# Substitutions in an antibody Fv against a DUF4298 protein

The target is a DUF4298 domain-containing protein from Weeksellaceae, possibly just one domain of it. Its site is mostly helical, with a stretch of loop, and mixes hydrophobic and charged side chains.

Target sequence: MERQNKYRKFQLQQKNIEDLERQSIRFKRVYSEYENMSDDLWKLENSEGEAVPDDFLEAMILQTSYLEDEIKDWLLQYNASQNEMQP

Starting Fv: VH: QVQLVQSGAEVKKPGASVKVSCKASGYGSKRDIMHWVRQAPGQGLEWMGYISLNSGKTSYHQNFKDRVTMTRDTSISTAYMELSRLRSDDTAVYYCARSPQLRLFAFLLYIWGQGTTVTVSS VL: DIVMSQSPSSLSASVGDRVTITCKSSQSVYDSDFGLDWLAWYQQKPGKSPKLLIYWARRKLSGVPDRFSGSGSGTDFTLTISSLQPEDFATYYCQQGQDIGTFGQGTKLEIK

Predicted starting complex, target first:
């Protein structure tokens, strides 16, 4: 039974993310890196056996939170721009 | 904790080959990248290449690409580095070292073997 | 290959001194996607294997004494030991990890 990846925090905004990926090369790279890091964290949490040092895990969680913050900022700006398109 | 234990010292003649082994001891050594780094007497660290322990894919530094072969045997958690056509200036300590197979920590050599001294003399 | 140049090649200092070691890369090792520099520092004591101290230019591994710090970005990096101790006698290497793991030539620190 597959568990939902708890590190992926933008599933309800997927259409806005797809729009942003088409509009910005920078956003596409940032979101791709976020997905990769979230998936790696999930694999490490659910993997039996070899783990990375705690220092690396802490660093990885911190770096993922910075990417989350950038993605949140992009989404906030995108939602604001949609409101400005009203006649 | 994971430890890397390398094979013992070797004395070789010019033109021979040497194969150094590096065995991971302890649980959970599975998905790292194994690097090989050498150090000639009184000199700095020289990166030779790596092998992915999961896939077996290799990447060699151009200075070694025509003389080095890196392999692994996942069933015994052991990586190997073979250097052929040895010269006297290949005399060095050869280290294996591991980095996580993760983008953020690529090339961070956080576990090192004890080193294997290879002496090439006529 | 990215060339890593350390300065000085060797130095002598007394216990308690502040020591700085510099490392320059021939190309930037900054990654704008992560906001990180792919720069690490290693310590190697005589007869021993190298030991990772600092990665991402500034982040210390747990267990590394507080007197060690890393700084810099892009192409110019510094390792600082704020109050040198007798056990810090070693050779220090910087390393870039952007595409291959290139080491600097090393800086040998001798304690007077």

Every structure and binding verdict here comes from computation, with no experimental measurement behind it. Numbering is sequential along each chain and follows no antibody scheme. Each variant is made from the best design so far, the incumbent.

## VH F105Y and VL S32W

VH Phe105, in CDR-H3, rests against target Phe56, Ala59 and Met60. The backbone of VL Ser32, in CDR-L1, hydrogen-bonds to target Arg26.

This variant's predicted engagement with the target fades sharply. No reliable pose emerges, so neither the added hydroxyl nor the bulky indole can be singled out.

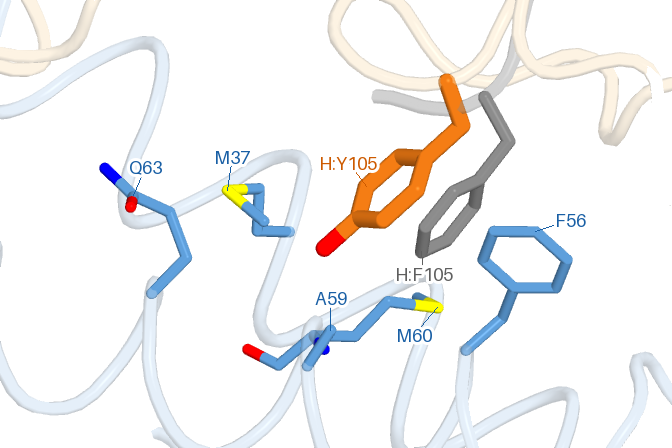
VH F105Y near target Phe56, Ala59 and Met60, with the old side chain gray, the new one orange and target residues blue. The close-ups each come from a single predicted structure, whose polar contacts are dashed; only those that persist from model to model count as bonds in the text.

## VL W56Y

VL Trp56, in CDR-L2, lies against target Ala59.

Computed against the incumbent, the outcome is negative for binding. Tyrosine finds no lasting contact, and VL Tyr55 and Arg59 also lose Ala59, although VL Asp33 gains packing against target Glu33. The larger indole may help seat this whole cluster on the helix.

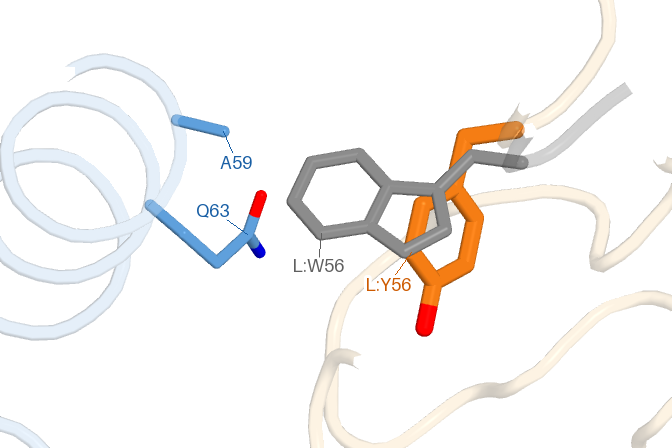
VL W56Y beside target Ala59 and Gln63.

## VH Y110L and VL R59I

VH Tyr110, in CDR-H3, covers target Pro53 and Phe56, while VL Arg59, in CDR-L2, touches target Ala59.

The prediction classes this pair as strongly affinity-reducing. Both substitutions install smaller aliphatic side chains, but without a trustworthy pose the cause stays open.

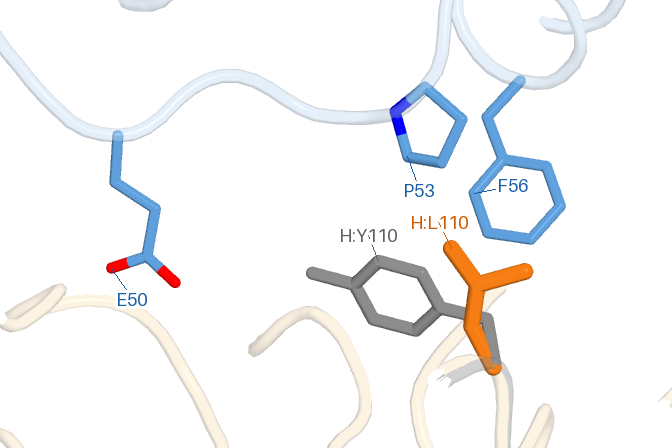
VH Y110L, laid onto the earlier design's pose, near target Glu50, Pro53 and Phe56.

## VH K30H

VH Lys30, in CDR-H1, only grazes target Glu50.

Under K30H, modelled affinity hardly moves, and the incumbent stays. Histidine makes the same glancing contact, suggesting that the lysine's charge contributes little here.

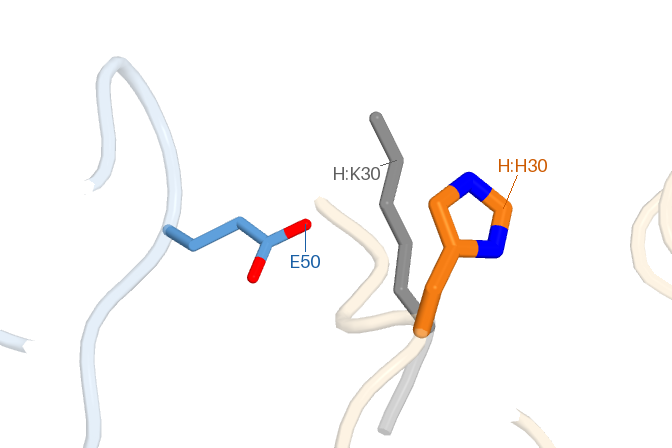
VH K30H next to target Glu50.

## VH F105R and VH Y110R

Both original rings touch target Phe56. VH Phe105 also reaches target Ala59 and Met60, and VH Tyr110 reaches target Pro53.

With both arginines introduced, the predicted verdict is severe impairment. The Fv cannot be placed with confidence. Burying charge against this hydrophobic patch is a plausible cost, though the two positions need not share it equally.

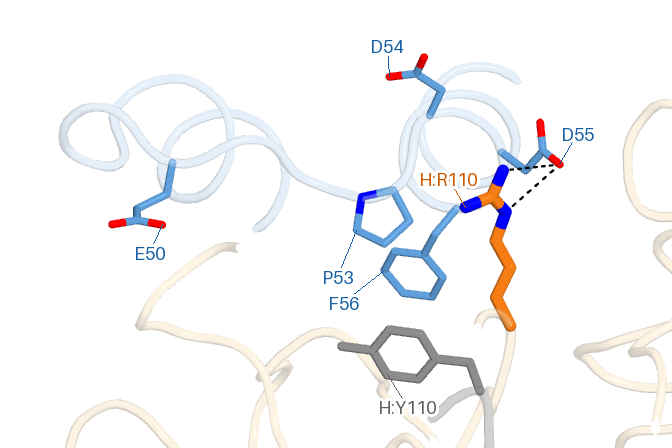
VH Y110R near target Pro53, Asp55 and Phe56.

## VH L108I

VH Leu108, in CDR-H3, also leans on target Phe56.

L108I leaves predicted binding about as is and is not kept. Isoleucine retains the contact, so either branching pattern seems to fit.

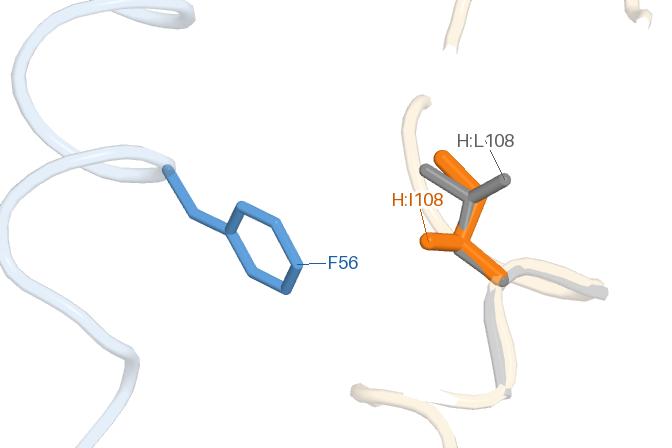
VH L108I beside target Phe56.

## VL L61R

VL Leu61, in CDR-L2, sits against target Phe56.

This variant's predicted engagement intensifies, and it becomes the incumbent. Arginine still contacts Phe56 and adds a salt bridge to target Asp55, against which VL Ser62 now packs. Its long side chain probably serves twice, offering hydrocarbon to the ring and charge to the neighbouring acid. That apparently outweighs VH Phe105 losing target Ala59 and VH Leu108 losing Phe56.

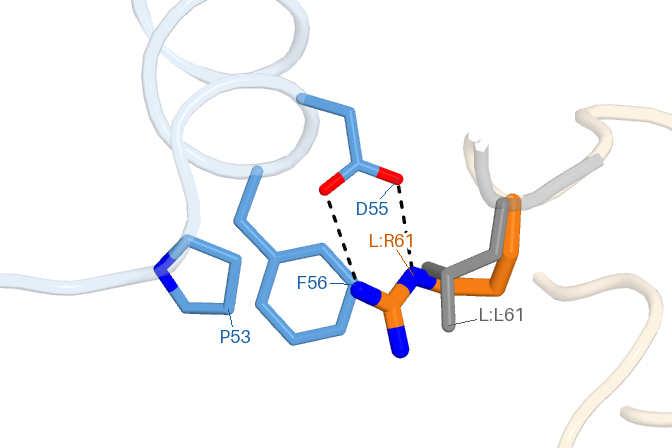
VL L61R with target Pro53, Asp55 and Phe56.

## VH Y110L and VL L36R

VH Tyr110 contacts target Pro53 and Phe56, and VL Leu36, in CDR-L1, contacts target Gln63.

Against the new incumbent, the computed outcome is strongly negative, with no dependable pose. Y110L has now appeared in two poor pairs, but either partner substitution could be harmful in its own right.

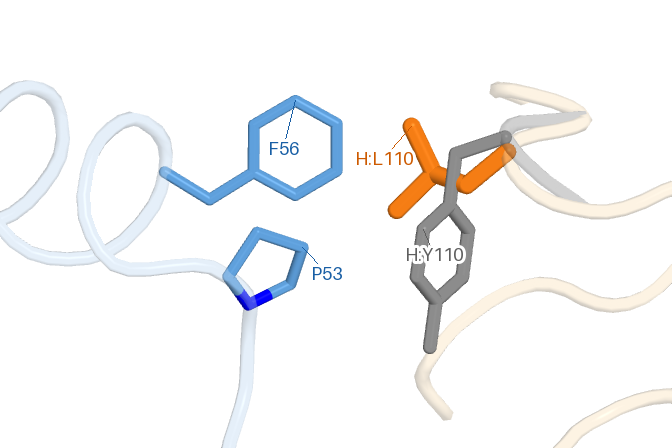
VH Y110L, superposed on the earlier design's pose, by target Pro53 and Phe56.

## VH S29T and VL D33E

VH Ser29, in CDR-H1, hydrogen-bonds to target Glu50 through both backbone and side chain. VL Asp33, in CDR-L1, forms salt bridges with target Arg26 and Arg29 but lies near the like-charged target Glu33.

The pair is predicted to be affinity-reducing. Threonine merely brushes Glu50, while the new glutamate loses both bridges and scarcely meets target Glu33. VL Ser32 also loses its bond to Arg26. The longer acid may fit this mixed-charge surface poorly, but both loops lose contacts, so blame is uncertain.

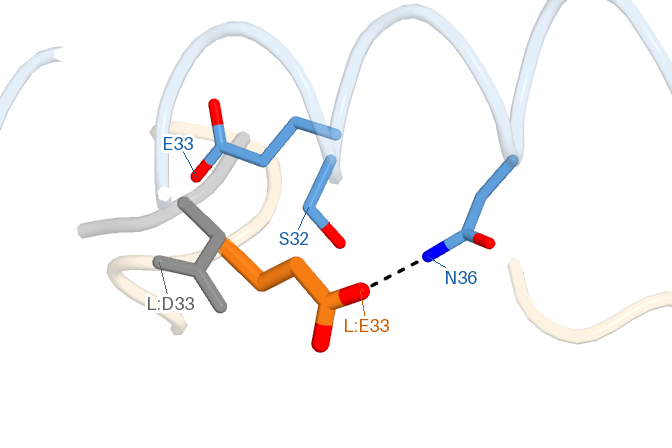
VL D33E, with the old binder laid onto the new pose, near target Ser32, Glu33 and Asn36.

## VH K30Q and VH F105Y

In the incumbent, the VH Lys30 backbone hydrogen-bonds to target Glu50, and VH Phe105 rests on target Phe56 and Met60.

Under these substitutions, modelled affinity moves downward. Glutamine holds no stable contact. Tyrosine keeps the packing and hydrogen-bonds to the backbone of Phe56 and Met60, and VL Leu52 gains contact with Phe56. The new bonds may not repay the cost of stripping water from a hydroxyl, though the lost Glu50 bond could also matter.

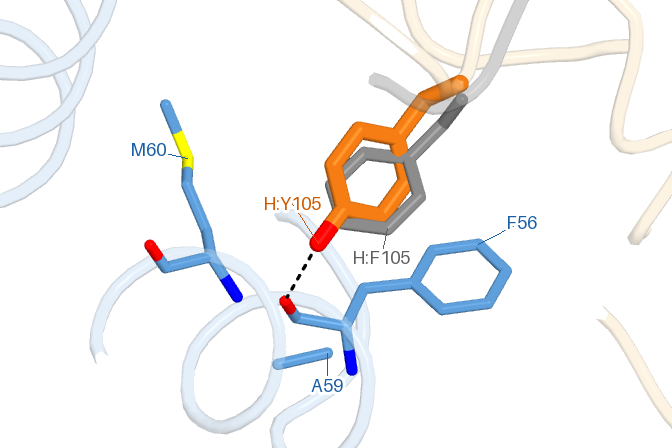
VH F105Y against target Phe56, Ala59 and Met60.

## VH S29F

VH Ser29 bonds to Glu50 in the target's loop.

With phenylalanine introduced, the predicted verdict is essentially no change, and serine stays. The ring makes no persistent contact, so those hydrogen bonds look dispensable, perhaps because water can replace them.

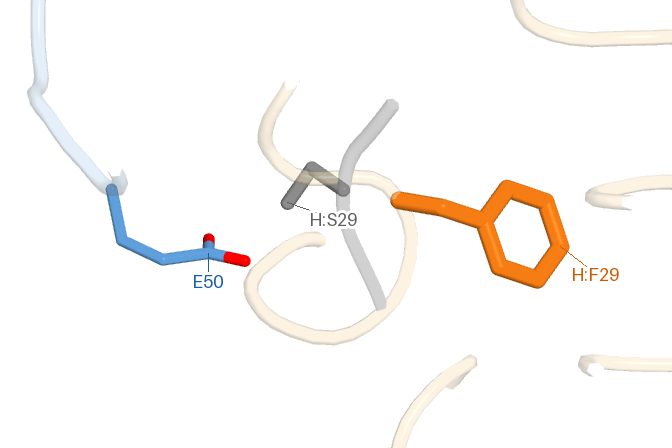
VH S29F near target Glu50.

## VH L104W and VH F105Y

VH Leu104, in CDR-H3, nestles among target Met37, Met60 and Gln63. Next to it, VH Phe105 touches target Phe56 and Met60.

This pair greatly weakens predicted binding. Tryptophan retains only Met37. Tyrosine repeats its packing and backbone bonds, and VL Tyr55 gains a bond to the backbone of target Asp55. The indole may be too large for leucine's niche, but its effect is not separated from that of F105Y.

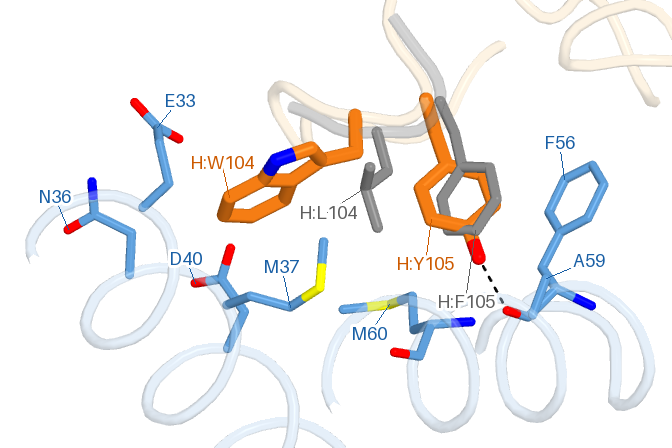
VH L104W and F105Y near target Met37, Asp40, Phe56 and Met60.

## VL S32D

VL Ser32 meets target Arg26 through a backbone hydrogen bond.

The variant's predicted engagement remains roughly steady, so it is not carried forward. Aspartate keeps the bond and adds a salt bridge to Arg26. Desolvating the two charges may cancel their attraction.

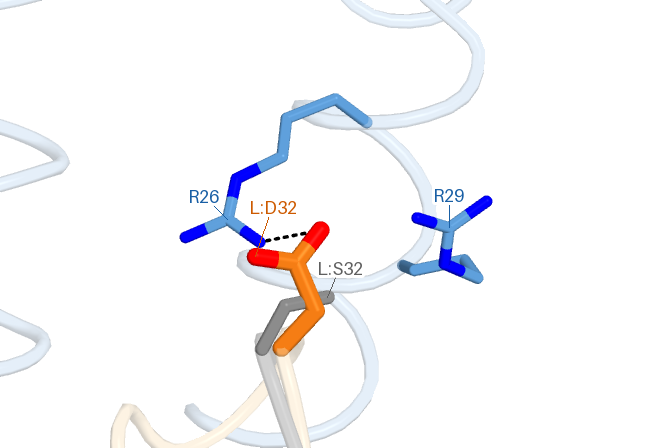
VL S32D beside target Arg26 and Arg29.

## VL D33V and VL F34N

VL Asp33 pairs with target Arg26 and Arg29, close to target Glu33. Its CDR-L1 neighbour Phe34 touches target Glu33, Met37 and Leu67, and its backbone bonds to target Gln63.

Computed against the incumbent, the outcome is positive for binding, and both substitutions are kept. Valine gives up the salt bridges and packs against target Arg29, Val30 and Glu33. Asparagine loses Met37 and Leu67, retains the other contacts, and adds hydrogen bonds to Glu33 and Gln63. Target Glu33 thus loses a repelling neighbour and gains a donor, a likely benefit that cannot be assigned to either substitution alone.

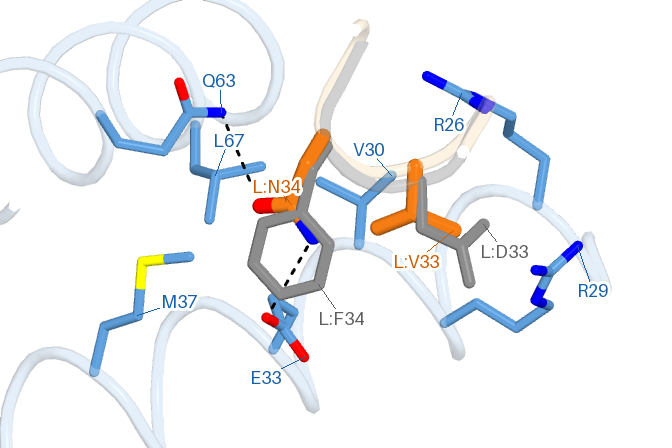
VL D33V and F34N among target Arg29, Val30, Glu33 and Gln63.

## VH Y110D

VH Tyr110 still spans target Pro53 and Phe56.

The prediction classes Y110D as roughly affinity-neutral, and tyrosine stays. Aspartate keeps only Phe56. VH Arg98 gains a bond to the backbone of target Ala51, while VH Pro100 loses target Val52 and VH Arg31 approaches the like-charged target Lys43. These shifts may offset one another. The ring appears dispensable in this background, so its loss alone is a doubtful explanation for the earlier results.

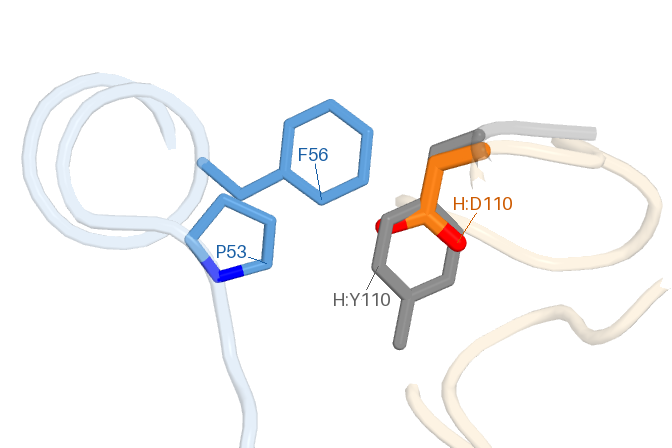
VH Y110D beside target Pro53 and Phe56.

## The resulting design

The best design carries VL D33V, F34N and L61R with an unchanged VH. It is predicted to bind far better than the starting Fv, with a confidently modelled interface.

Final Fv: VH: QVQLVQSGAEVKKPGASVKVSCKASGYGSKRDIMHWVRQAPGQGLEWMGYISLNSGKTSYHQNFKDRVTMTRDTSISTAYMELSRLRSDDTAVYYCARSPQLRLFAFLLYIWGQGTTVTVSS VL: DIVMSQSPSSLSASVGDRVTITCKSSQSVYDSVNGLDWLAWYQQKPGKSPKLLIYWARRKRSGVPDRFSGSGSGTDFTLTISSLQPEDFATYYCQQGQDIGTFGQGTKLEIK

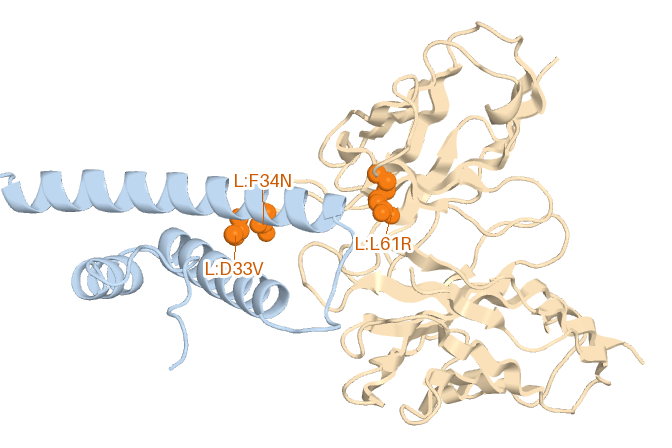
The whole final complex, with the target pale blue, the binder pale orange and the VL D33V, F34N and L61R side chains as orange spheres.

## What this target wants from a binder

The predictions favor hydrophobic coverage of target Met37, Phe56, Ala59 and Met60, supplied by leucine at VH 104, phenylalanine at VH 105 and tryptophan at VL 56. Beside that patch, they favor partners for the target's acids: arginine at VL 61 for Asp55, and a small hydrophobe with a neutral hydrogen-bond donor at VL 33 and 34 for Glu33.

They disfavor tyrosine at VL 56 and, on evidence from pairs only, a longer acid at VL 33, extra bulk at VH 104 and polar groups at VH 105. VH 110 tolerates aspartate, although pairs containing leucine or arginine there fare badly. The single substitutions at VH 29, 30 and 108 and VL 32 change little, and the last of these shows that an added salt bridge need not raise predicted affinity.